Interviewer: The target is the bacterial beta sliding clamp: MKIQGDYFEMVFPRPDYEFPDYRRILPTSFKTILEVNREELLETVNRSLGADKVRLTREDGVLSITGKIGEGNFTHKVNVAGEGEMKATYNPKFLRDALIAMDSELVTIGFVETNSPLQMTPEDGEGEKYLVMPIRDI

The starting nanobody, numbered sequentially like the target, is: QVQLVESGGGLVQAGDSLRLSCAASGRTDSIYLMGWFRQAPGKERERVASIGLKSGSTDYADSVKGRFTISRDNAKRTLYLQMNTLKPEDTAVYYCAAIVETPTRYWGQGTQVTVSS

In silico complex, binder last:
């Protein structure tokens, strides 16, 4: 039975860390809101799974996924609708896992800043939220 | 907190034009993205067009590119869909949608468009 309300995945770096109250880490508003086709984004993320990390950048209506496999660099592009800019680094497996957990045609992406969680919600969701923690690279 | 009301649907013949309107009320200053969706009988709902309300960036489904134009009058809080060169395949209930910053999606009640051959 599916529980309606908040649903999300998190990555914690400390294995003995007490599980936090989800409500305290959920954003209440976003500066960047994008709408994207779920299967198109998932297909692009799947092509990126050879990389340990990918950078997502949104400019001029295009979401770019960049990364490195071996010595080779790649850039993949996905059309998105929405407002705001985006730049952050993620584990592509976590992006994939969030996208395959949904059944919707469209996904709404909420983004605040580079080191904050990325939120994805299915277009027809009943309050479901998928959080992907960024990778903090120096 | 946002209400959307569509108008302008009707029965037209193939090749005709039609203009849909969507009046937004409530807390409309929080809207980031608006769009038009449609659903034909027996089919899933599909996105037709969308517009970012701050940038003005637009996106269209391939089936309507070059025929449909989305626009907004910010002063009147109204979203438009100009539909040119209509085809029987465009027959559907057309829905207005808006996404606010939280992000919550709001839907209108829909307006019927019927295109006869």
């Amino acid at each position: 039975m599916k529980i309606q309300g908040d649903y999300f995945e998190m990555v914690f770096p400390r294995p003995d860390y007490e599980f936090p109250d989800y409500r305290r880490i959920l954003p209440t508003s976003f500066k960047t809101i994008l709408e994207v086709n779920r299967e198109e984004l998932l297909e692009t993320v799947n092509r990126s799974l050879g990389a340990d990390k990918v950078r997502l950048t949104r400019e001029d209506g295009v979401l770019s996924i960049t990364g490195k496999i071996g010595e080779g660099n790649f850039t993949h592009k996905v059309n998105v609708a929405g407002e705001g800019e985006m730049k952050a680094t993620y584990n592509p497996k976590f992006l994939r896992d969030a996208l395959i957990a949904m059944d919707s045609e469209l996904v709404t992406i909420g983004f605040v800043e580079t080191n904050s969680p990325l939120q994805m919600t299915p277009e027809d969701g009943e309050g479901e939220k998928y959080l992907v923690m960024p990778i903090r690279d120096i | 907190q946002v209400q959307l009301v569509e108008s302008g649907g009707g029965l037209v013949q193939a090749g005709d034009s039609l203009r849909l309107s969507c009046a937004a009320s409530g807390r409309t200053d929080s809207i980031y993205l608006m769009g038009w969706f449609r659903q034909a009988p027996g089919k899933e709902r599909e996105r037709v067009a969308s517009i970012g309300l701050k940038s003005g960036s637009t996106d269209y489904a391939d089936s309507v590119k070059g025929r449909f134009t989305i626009s907004r009058d910010n002063a009147k809080r109204t979203l438009y869909l100009q539909m040119n060169t209509l085809k029987p395949e465009d027959t559907a209930v057309y829905y207005c949608a808006a996404i606010v910053e939280t992000p919550t999606r709001y839907w209108g009640q829909g307006t019927q468009v019927t295109v006869s051959s």

Designer: Every structure and binding change here is a computational prediction, not an observation.

Interviewer: Is swapping the binder's tyrosine 32 to leucine favourable or unfavourable?

Designer: Strongly favourable, as predicted, so this mutant becomes the template. In CDR1, Tyr32 hydrogen-bonds to the backbone of target Phe30 and lies against target Ile33 and Glu83. Leucine gives up the bond but keeps the packing, so a compact hydrophobic side chain seems to fit better.

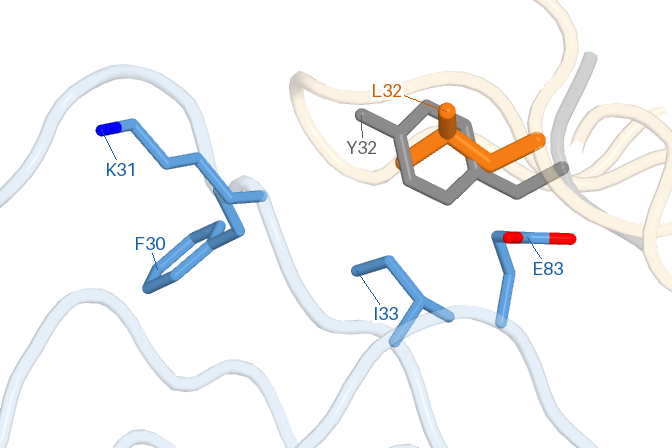
Tyrosine 32 to leucine near target Phe30, Ile33 and Glu83, with the old side chain gray, the new orange and target residues blue. In every panel, a dashed line is a polar contact in that particular model; the text follows the consensus of the predictions, so the two can differ.

Interviewer: I'm worried that leucine 33 to glutamine might wreck binding. Should I be?

Designer: Yes, predicted binding is far worse, so the template stands. Leu33, also in CDR1, rests on target Gly82, whereas the mutant has no reliable docking position. The spot may need leucine's particular shape and nonpolar surface.

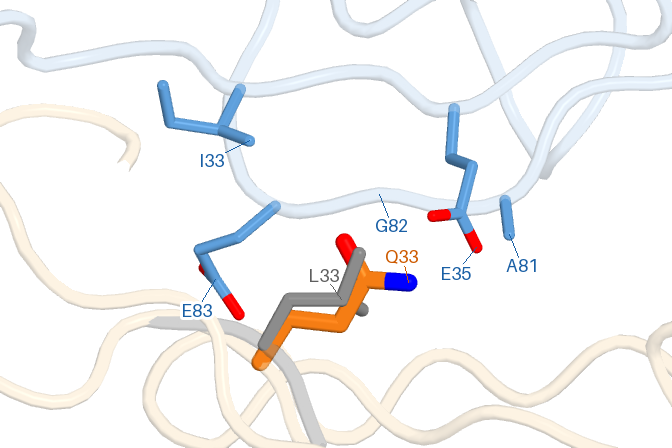
Leucine 33 to glutamine, overlaid on the template's pose, near target Glu35, Ala81 and Gly82.

Interviewer: With serine 57 to threonine and aspartate 59 to tyrosine together, is binding tightened or loosened?

Designer: Much tightened in the model, and both CDR2 swaps enter the template. Thr57 grazes target Arg58, as serine does, and also Gly61. Tyr59 replaces a charged group with a broad ring against target Ala81, plausibly a better partner for a methyl group. Binder Leu33 and Arg47 also gain contact with target Glu35. Neither swap can take sole credit.

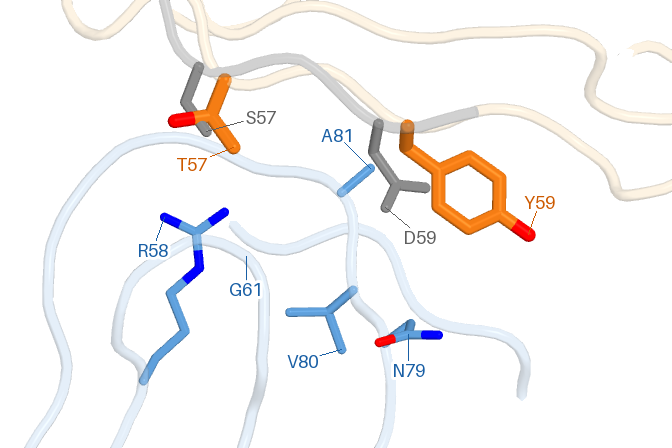
Serine 57 to threonine and aspartate 59 to tyrosine near target Arg58, Gly61 and Ala81.

Interviewer: How does proline 103 to tryptophan affect affinity?

Designer: Predicted affinity falls sharply, so proline stays. This CDR3 residue sits against target Phe30, Ile33 and Thr108. Tryptophan keeps those and reaches target Ile109, Gly110 and Thr121, but binder Glu101 loses contact with target Ser29. Proline's hold on the loop's shape may matter more than extra surface.

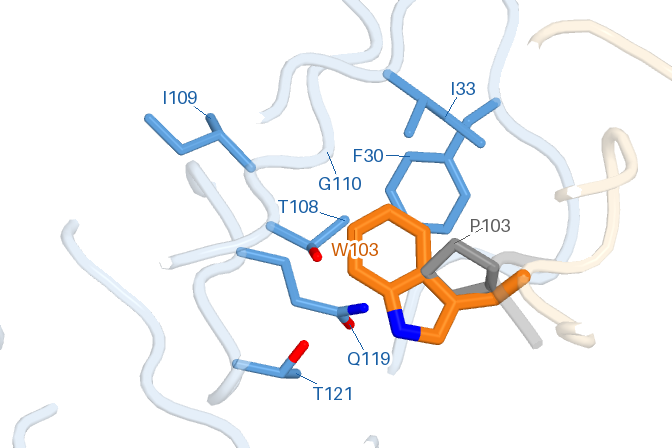
Proline 103 to tryptophan near target Phe30, Ile33, Thr108 and Thr121.

Interviewer: Is leucine 33 to lysine, with proline 103 to glycine, favourable?

Designer: It is predicted to be very unfavourable and is dropped. The template's Leu33 touches target Glu35 and Gly82, and Pro103 covers the patch around target Ile33, but this mutant cannot be placed with confidence. Added charge or a floppier loop could each be responsible.

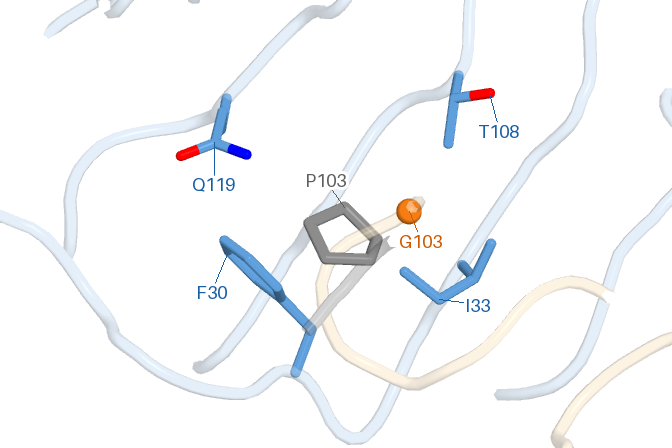
Proline 103 to glycine, overlaid on the template's pose, near target Phe30, Ile33 and Thr108.

Interviewer: Should I worry about leucine 53 to isoleucine?

Designer: No, it seems to leave predicted binding alone, and the template keeps leucine. This CDR2 position hydrogen-bonds to target Glu83 through its backbone, which isoleucine does equally well.

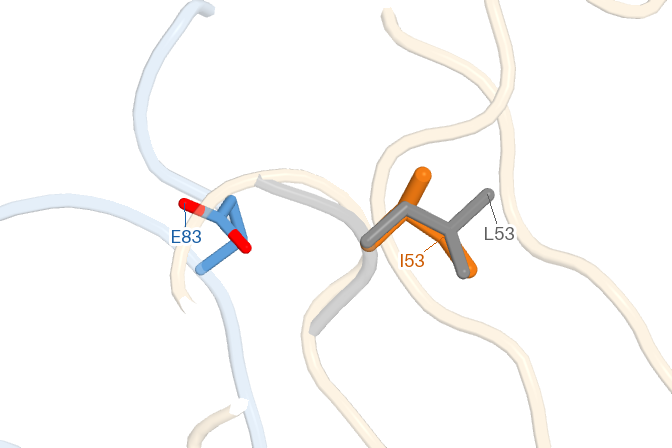
Leucine 53 to isoleucine beside target Glu83.

Interviewer: Does threonine 102 to alanine tighten or loosen binding?

Designer: It loosens it in the model, so threonine stays. Either residue only brushes target Thr28 and Ser29, but the CDR3 neighbours suffer: Glu101 loses its packing on target Ser29, and Pro103 on target Ile33 and Thr108. Threonine's branched side chain may help position the loop.

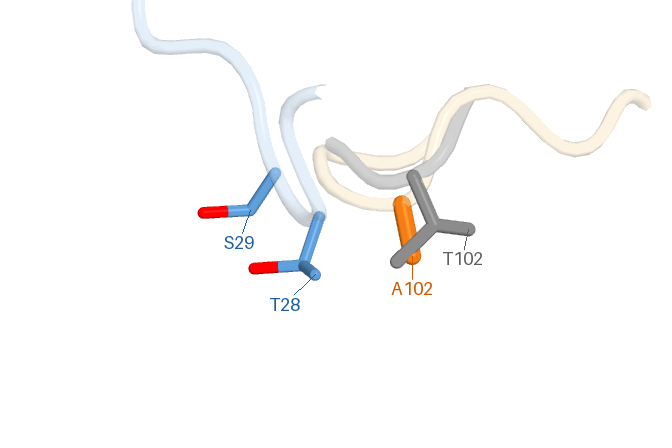
Threonine 102 to alanine near target Thr28 and Ser29.

Interviewer: Evaluate the effect of leucine 33 to isoleucine on affinity.

Designer: Computed affinity drops steeply, and the template is unchanged. Isoleucine still touches target Gly82 but trades target Glu35 for target Ile33, while binder Leu32 loses target Glu83. Hydrophobicity alone seems insufficient, since branching closer to the backbone alters the packing.

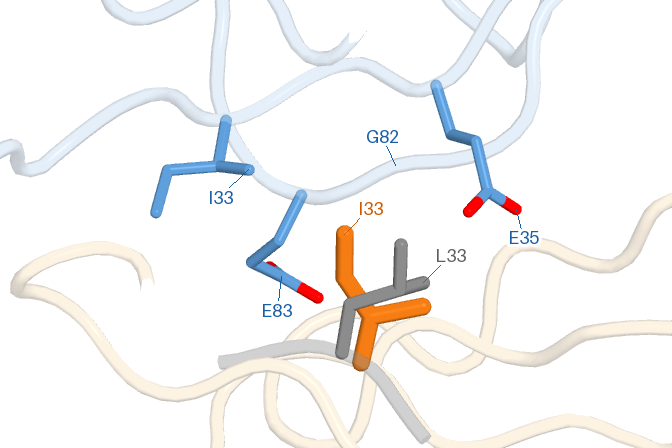
Leucine 33 to isoleucine near target Ile33, Glu35, Gly82 and Glu83.

Interviewer: Is arginine 105 to glycine favourable or unfavourable?

Designer: Highly unfavourable by prediction, so it is set aside. Arg105, in CDR3, forms a salt bridge with target Glu35. Glycine has no side chain to offer, and the mutant finds no convincing binding mode, suggesting the charge pair is an anchor.

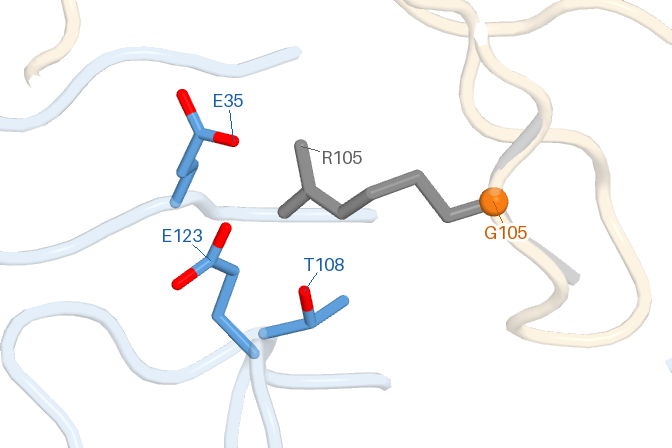
Arginine 105 to glycine, overlaid on the template's pose, near target Glu35 and Glu123.

Interviewer: Might tyrosine 59 to leucine wreck binding?

Designer: Yes, binding is predicted to worsen greatly, so tyrosine stays. Leucine leaves target Ala81 for Glu35, Val36 and Leu106. The binder's framework contacts shift too: Phe37 loses target Leu106, and Arg47 loses its hydrogen bond to the backbone of target Glu35. The ring may help keep the binder seated.

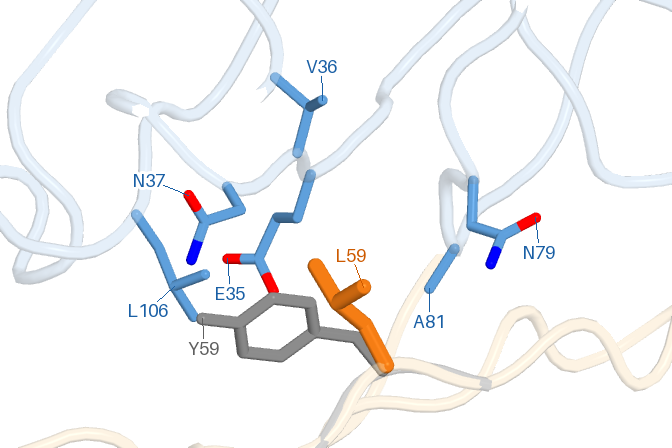
Tyrosine 59 to leucine, with the old binder overlaid on the new pose, near target Glu35, Val36, Ala81 and Leu106.

Interviewer: With serine 50 to phenylalanine plus glycine 52 to serine, is binding tighter or looser?

Designer: Far looser, going by the prediction, and neither is kept. In the template's CDR2, Ser50 skims target Glu35 and Ala81, and Gly52 skims target Gly82 and Glu83. The mutant's placement is uncertain. Both swaps add bulk where there may be little room, so either could be the cause.

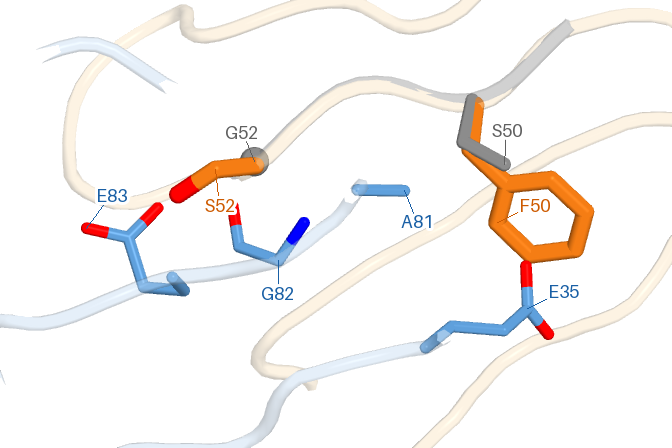
Serine 50 to phenylalanine and glycine 52 to serine, overlaid on the template's pose, near target Glu35, Ala81, Gly82 and Glu83.

Interviewer: What does arginine 105 to tyrosine do to affinity?

Designer: Modelled affinity decreases a great deal, so the template holds. Tyrosine hydrogen-bonds to target Glu35 and Thr108 and touches Asp124, but the salt bridge is gone, and binder Ile99 loses target Ile33. Neutral hydrogen bonds apparently cannot replace a positive charge in this acidic area.

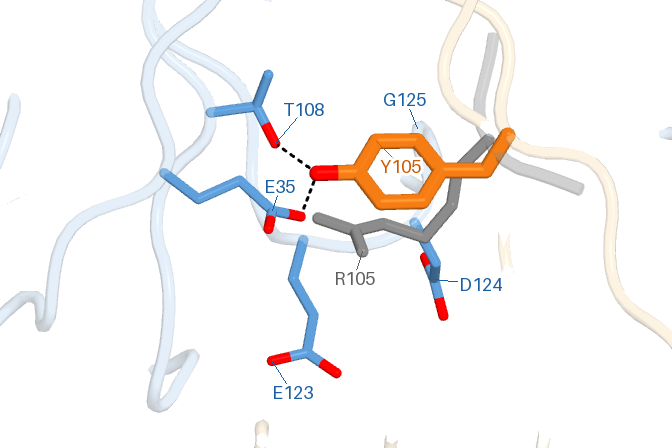
Arginine 105 to tyrosine near target Glu35, Thr108, Glu123 and Asp124.

Interviewer: Is serine 55 to glycine favourable?

Designer: No, the prediction is strongly unfavourable, and serine stays. Ser55, in CDR2, hydrogen-bonds to target Glu83 through both backbone and hydroxyl, whereas glycine hardly reaches it. Binder Tyr59 also slips off target Ala81, so the serine probably steadies the wider loop.

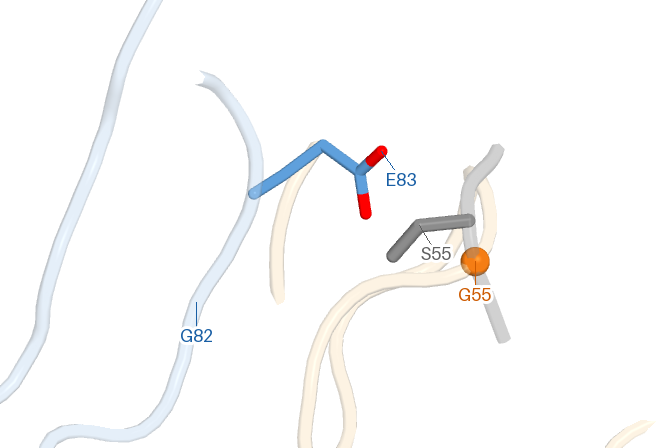
Serine 55 to glycine near target Gly82 and Glu83.

Interviewer: I'm worried about taking leucine 32 back to tyrosine. Should I be?

Designer: Yes, predicted binding is much worse, so leucine remains. Tyrosine regains its hydrogen bond to the backbone of target Phe30 and adds contact with Lys31, while binder Arg47 loses packing on target Glu35. Again, that bond does not seem to repay the larger ring.

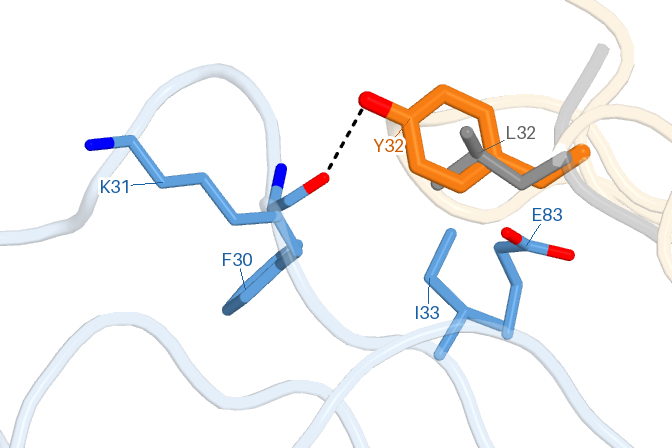
Leucine 32 to tyrosine near target Phe30, Lys31, Ile33 and Glu83.

Interviewer: Do serine 50 to valine and tyrosine 59 to serine together tighten or loosen binding?

Designer: They loosen it considerably in the model and are discarded. Both new residues touch target Ala81, but binder Leu32 loses target Glu83, and binder Leu33 and Arg47 each lose a contact with target Glu35. The added bulk at 50 or the missing ring at 59 could explain this rearrangement.

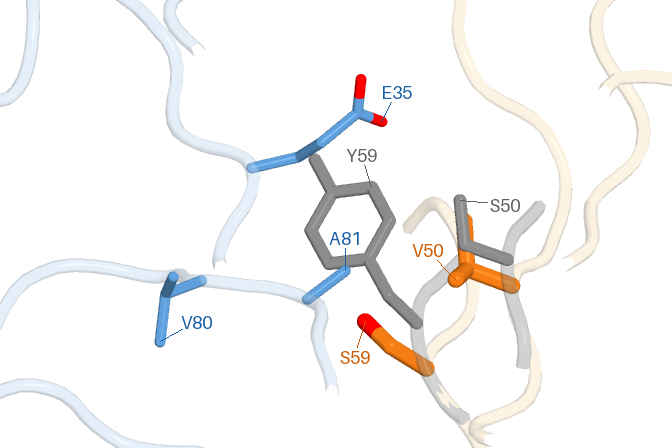
Serine 50 to valine and tyrosine 59 to serine near target Glu35, Val80 and Ala81.

Interviewer: Evaluate arginine 105 to lysine.

Designer: Predicted affinity increases, making this mutant the template. Lysine keeps the salt bridge to target Glu35 and adds one to Glu123. Binder Ile99 gains packing on target Glu35 as binder Leu33 loses it. Lysine's compact charged tip may fit between the acids better than arginine's broad one.

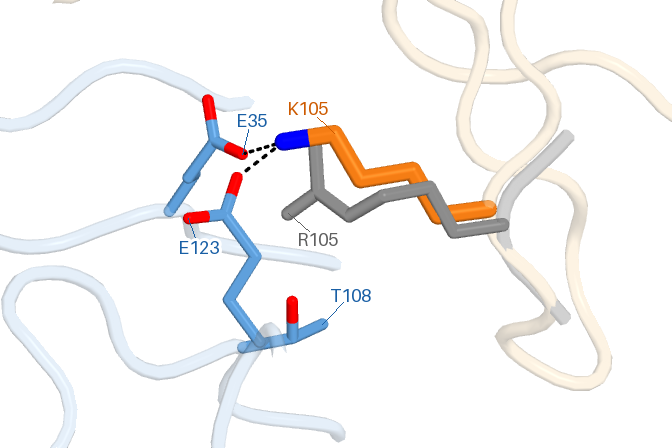
Arginine 105 to lysine near target Glu35, Thr108 and Glu123.

Interviewer: Is tyrosine 59 to phenylalanine favourable or unfavourable?

Designer: Neither; it looks neutral in the prediction, and the template keeps tyrosine. Both rings lie on target Asn79 and Ala81, with phenylalanine also touching Val80. The ring appears to do the work, with little help from the hydroxyl.

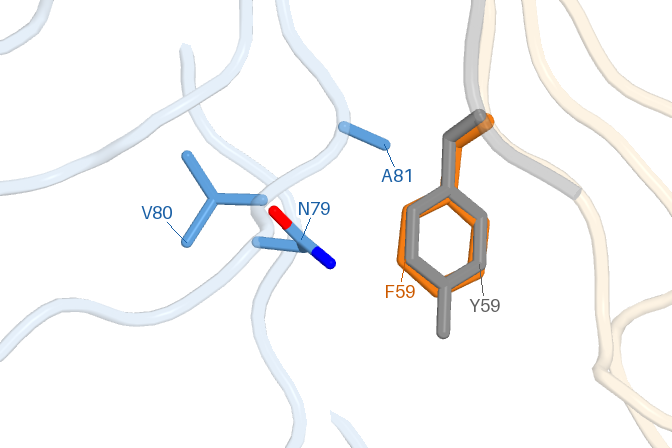
Tyrosine 59 to phenylalanine near target Asn79, Val80 and Ala81.

Interviewer: Could serine 50 to arginine wreck binding?

Designer: Yes, binding is expected to be far worse, so serine stays. It sits at the edge of contact with target Glu35 and Ala81, and the arginine mutant has no dependable pose. Even with an acid nearby, a long cation probably lacks room.

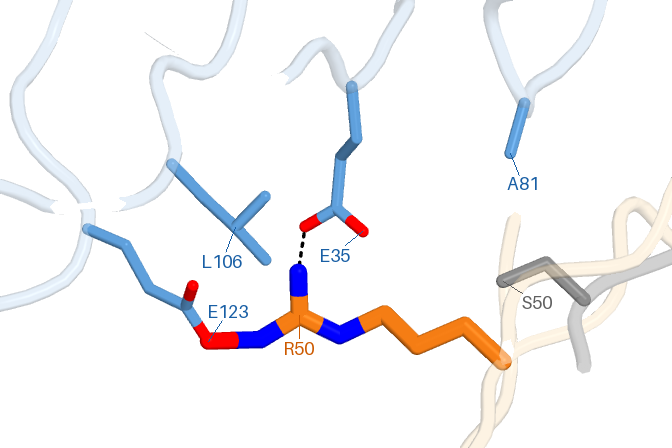
Serine 50 to arginine, overlaid on the template's pose, near target Glu35, Ala81, Leu106 and Glu123.

Interviewer: Which design is best overall?

Designer: The one combining tyrosine 32 to leucine, serine 57 to threonine, aspartate 59 to tyrosine and arginine 105 to lysine. It has a confidently modelled interface and is predicted to bind far better than the starting nanobody.

Its sequence is: QVQLVESGGGLVQAGDSLRLSCAASGRTDSILLMGWFRQAPGKERERVASIGLKSGTTYYADSVKGRFTISRDNAKRTLYLQMNTLKPEDTAVYYCAAIVETPTKYWGQGTQVTVSS

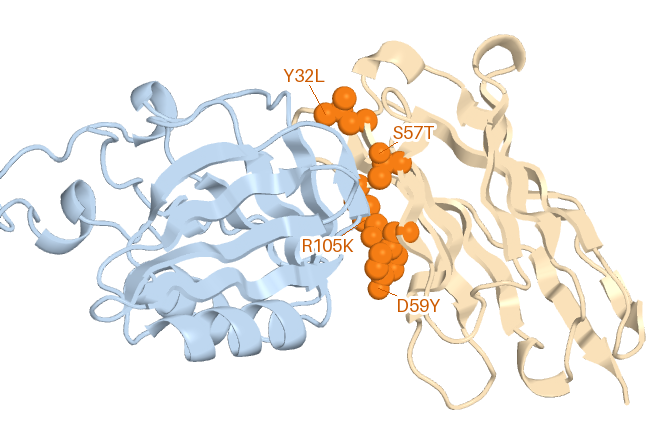
The whole final complex, with the target pale blue, the binder pale orange and side chains that differ from the start as orange spheres.

Interviewer: What does this target want from a binder?

Designer: The predictions favour a positive charge at binder position 105, preferably lysine, facing target Glu35 and Glu123. They favour leucine at both 32 and 33, along target Ile33 and Ala81 to Glu83, and an aromatic ring at 59 over target Asn79 and Ala81. Target Glu83 takes hydrogen bonds from the binder's backbone at 53 to 55 and from the Ser55 hydroxyl. Binder Thr102 and Pro103 seem to hold CDR3 against target Ile33 and Thr108, while framework Phe37 and Arg47 cover target Leu106.

The predictions argue against enlarging binder position 50, putting bulky rings at 32 or 103, replacing Leu33 even with isoleucine, or removing the charge at 105. Extra contacts seem to help little when they disturb the existing fit.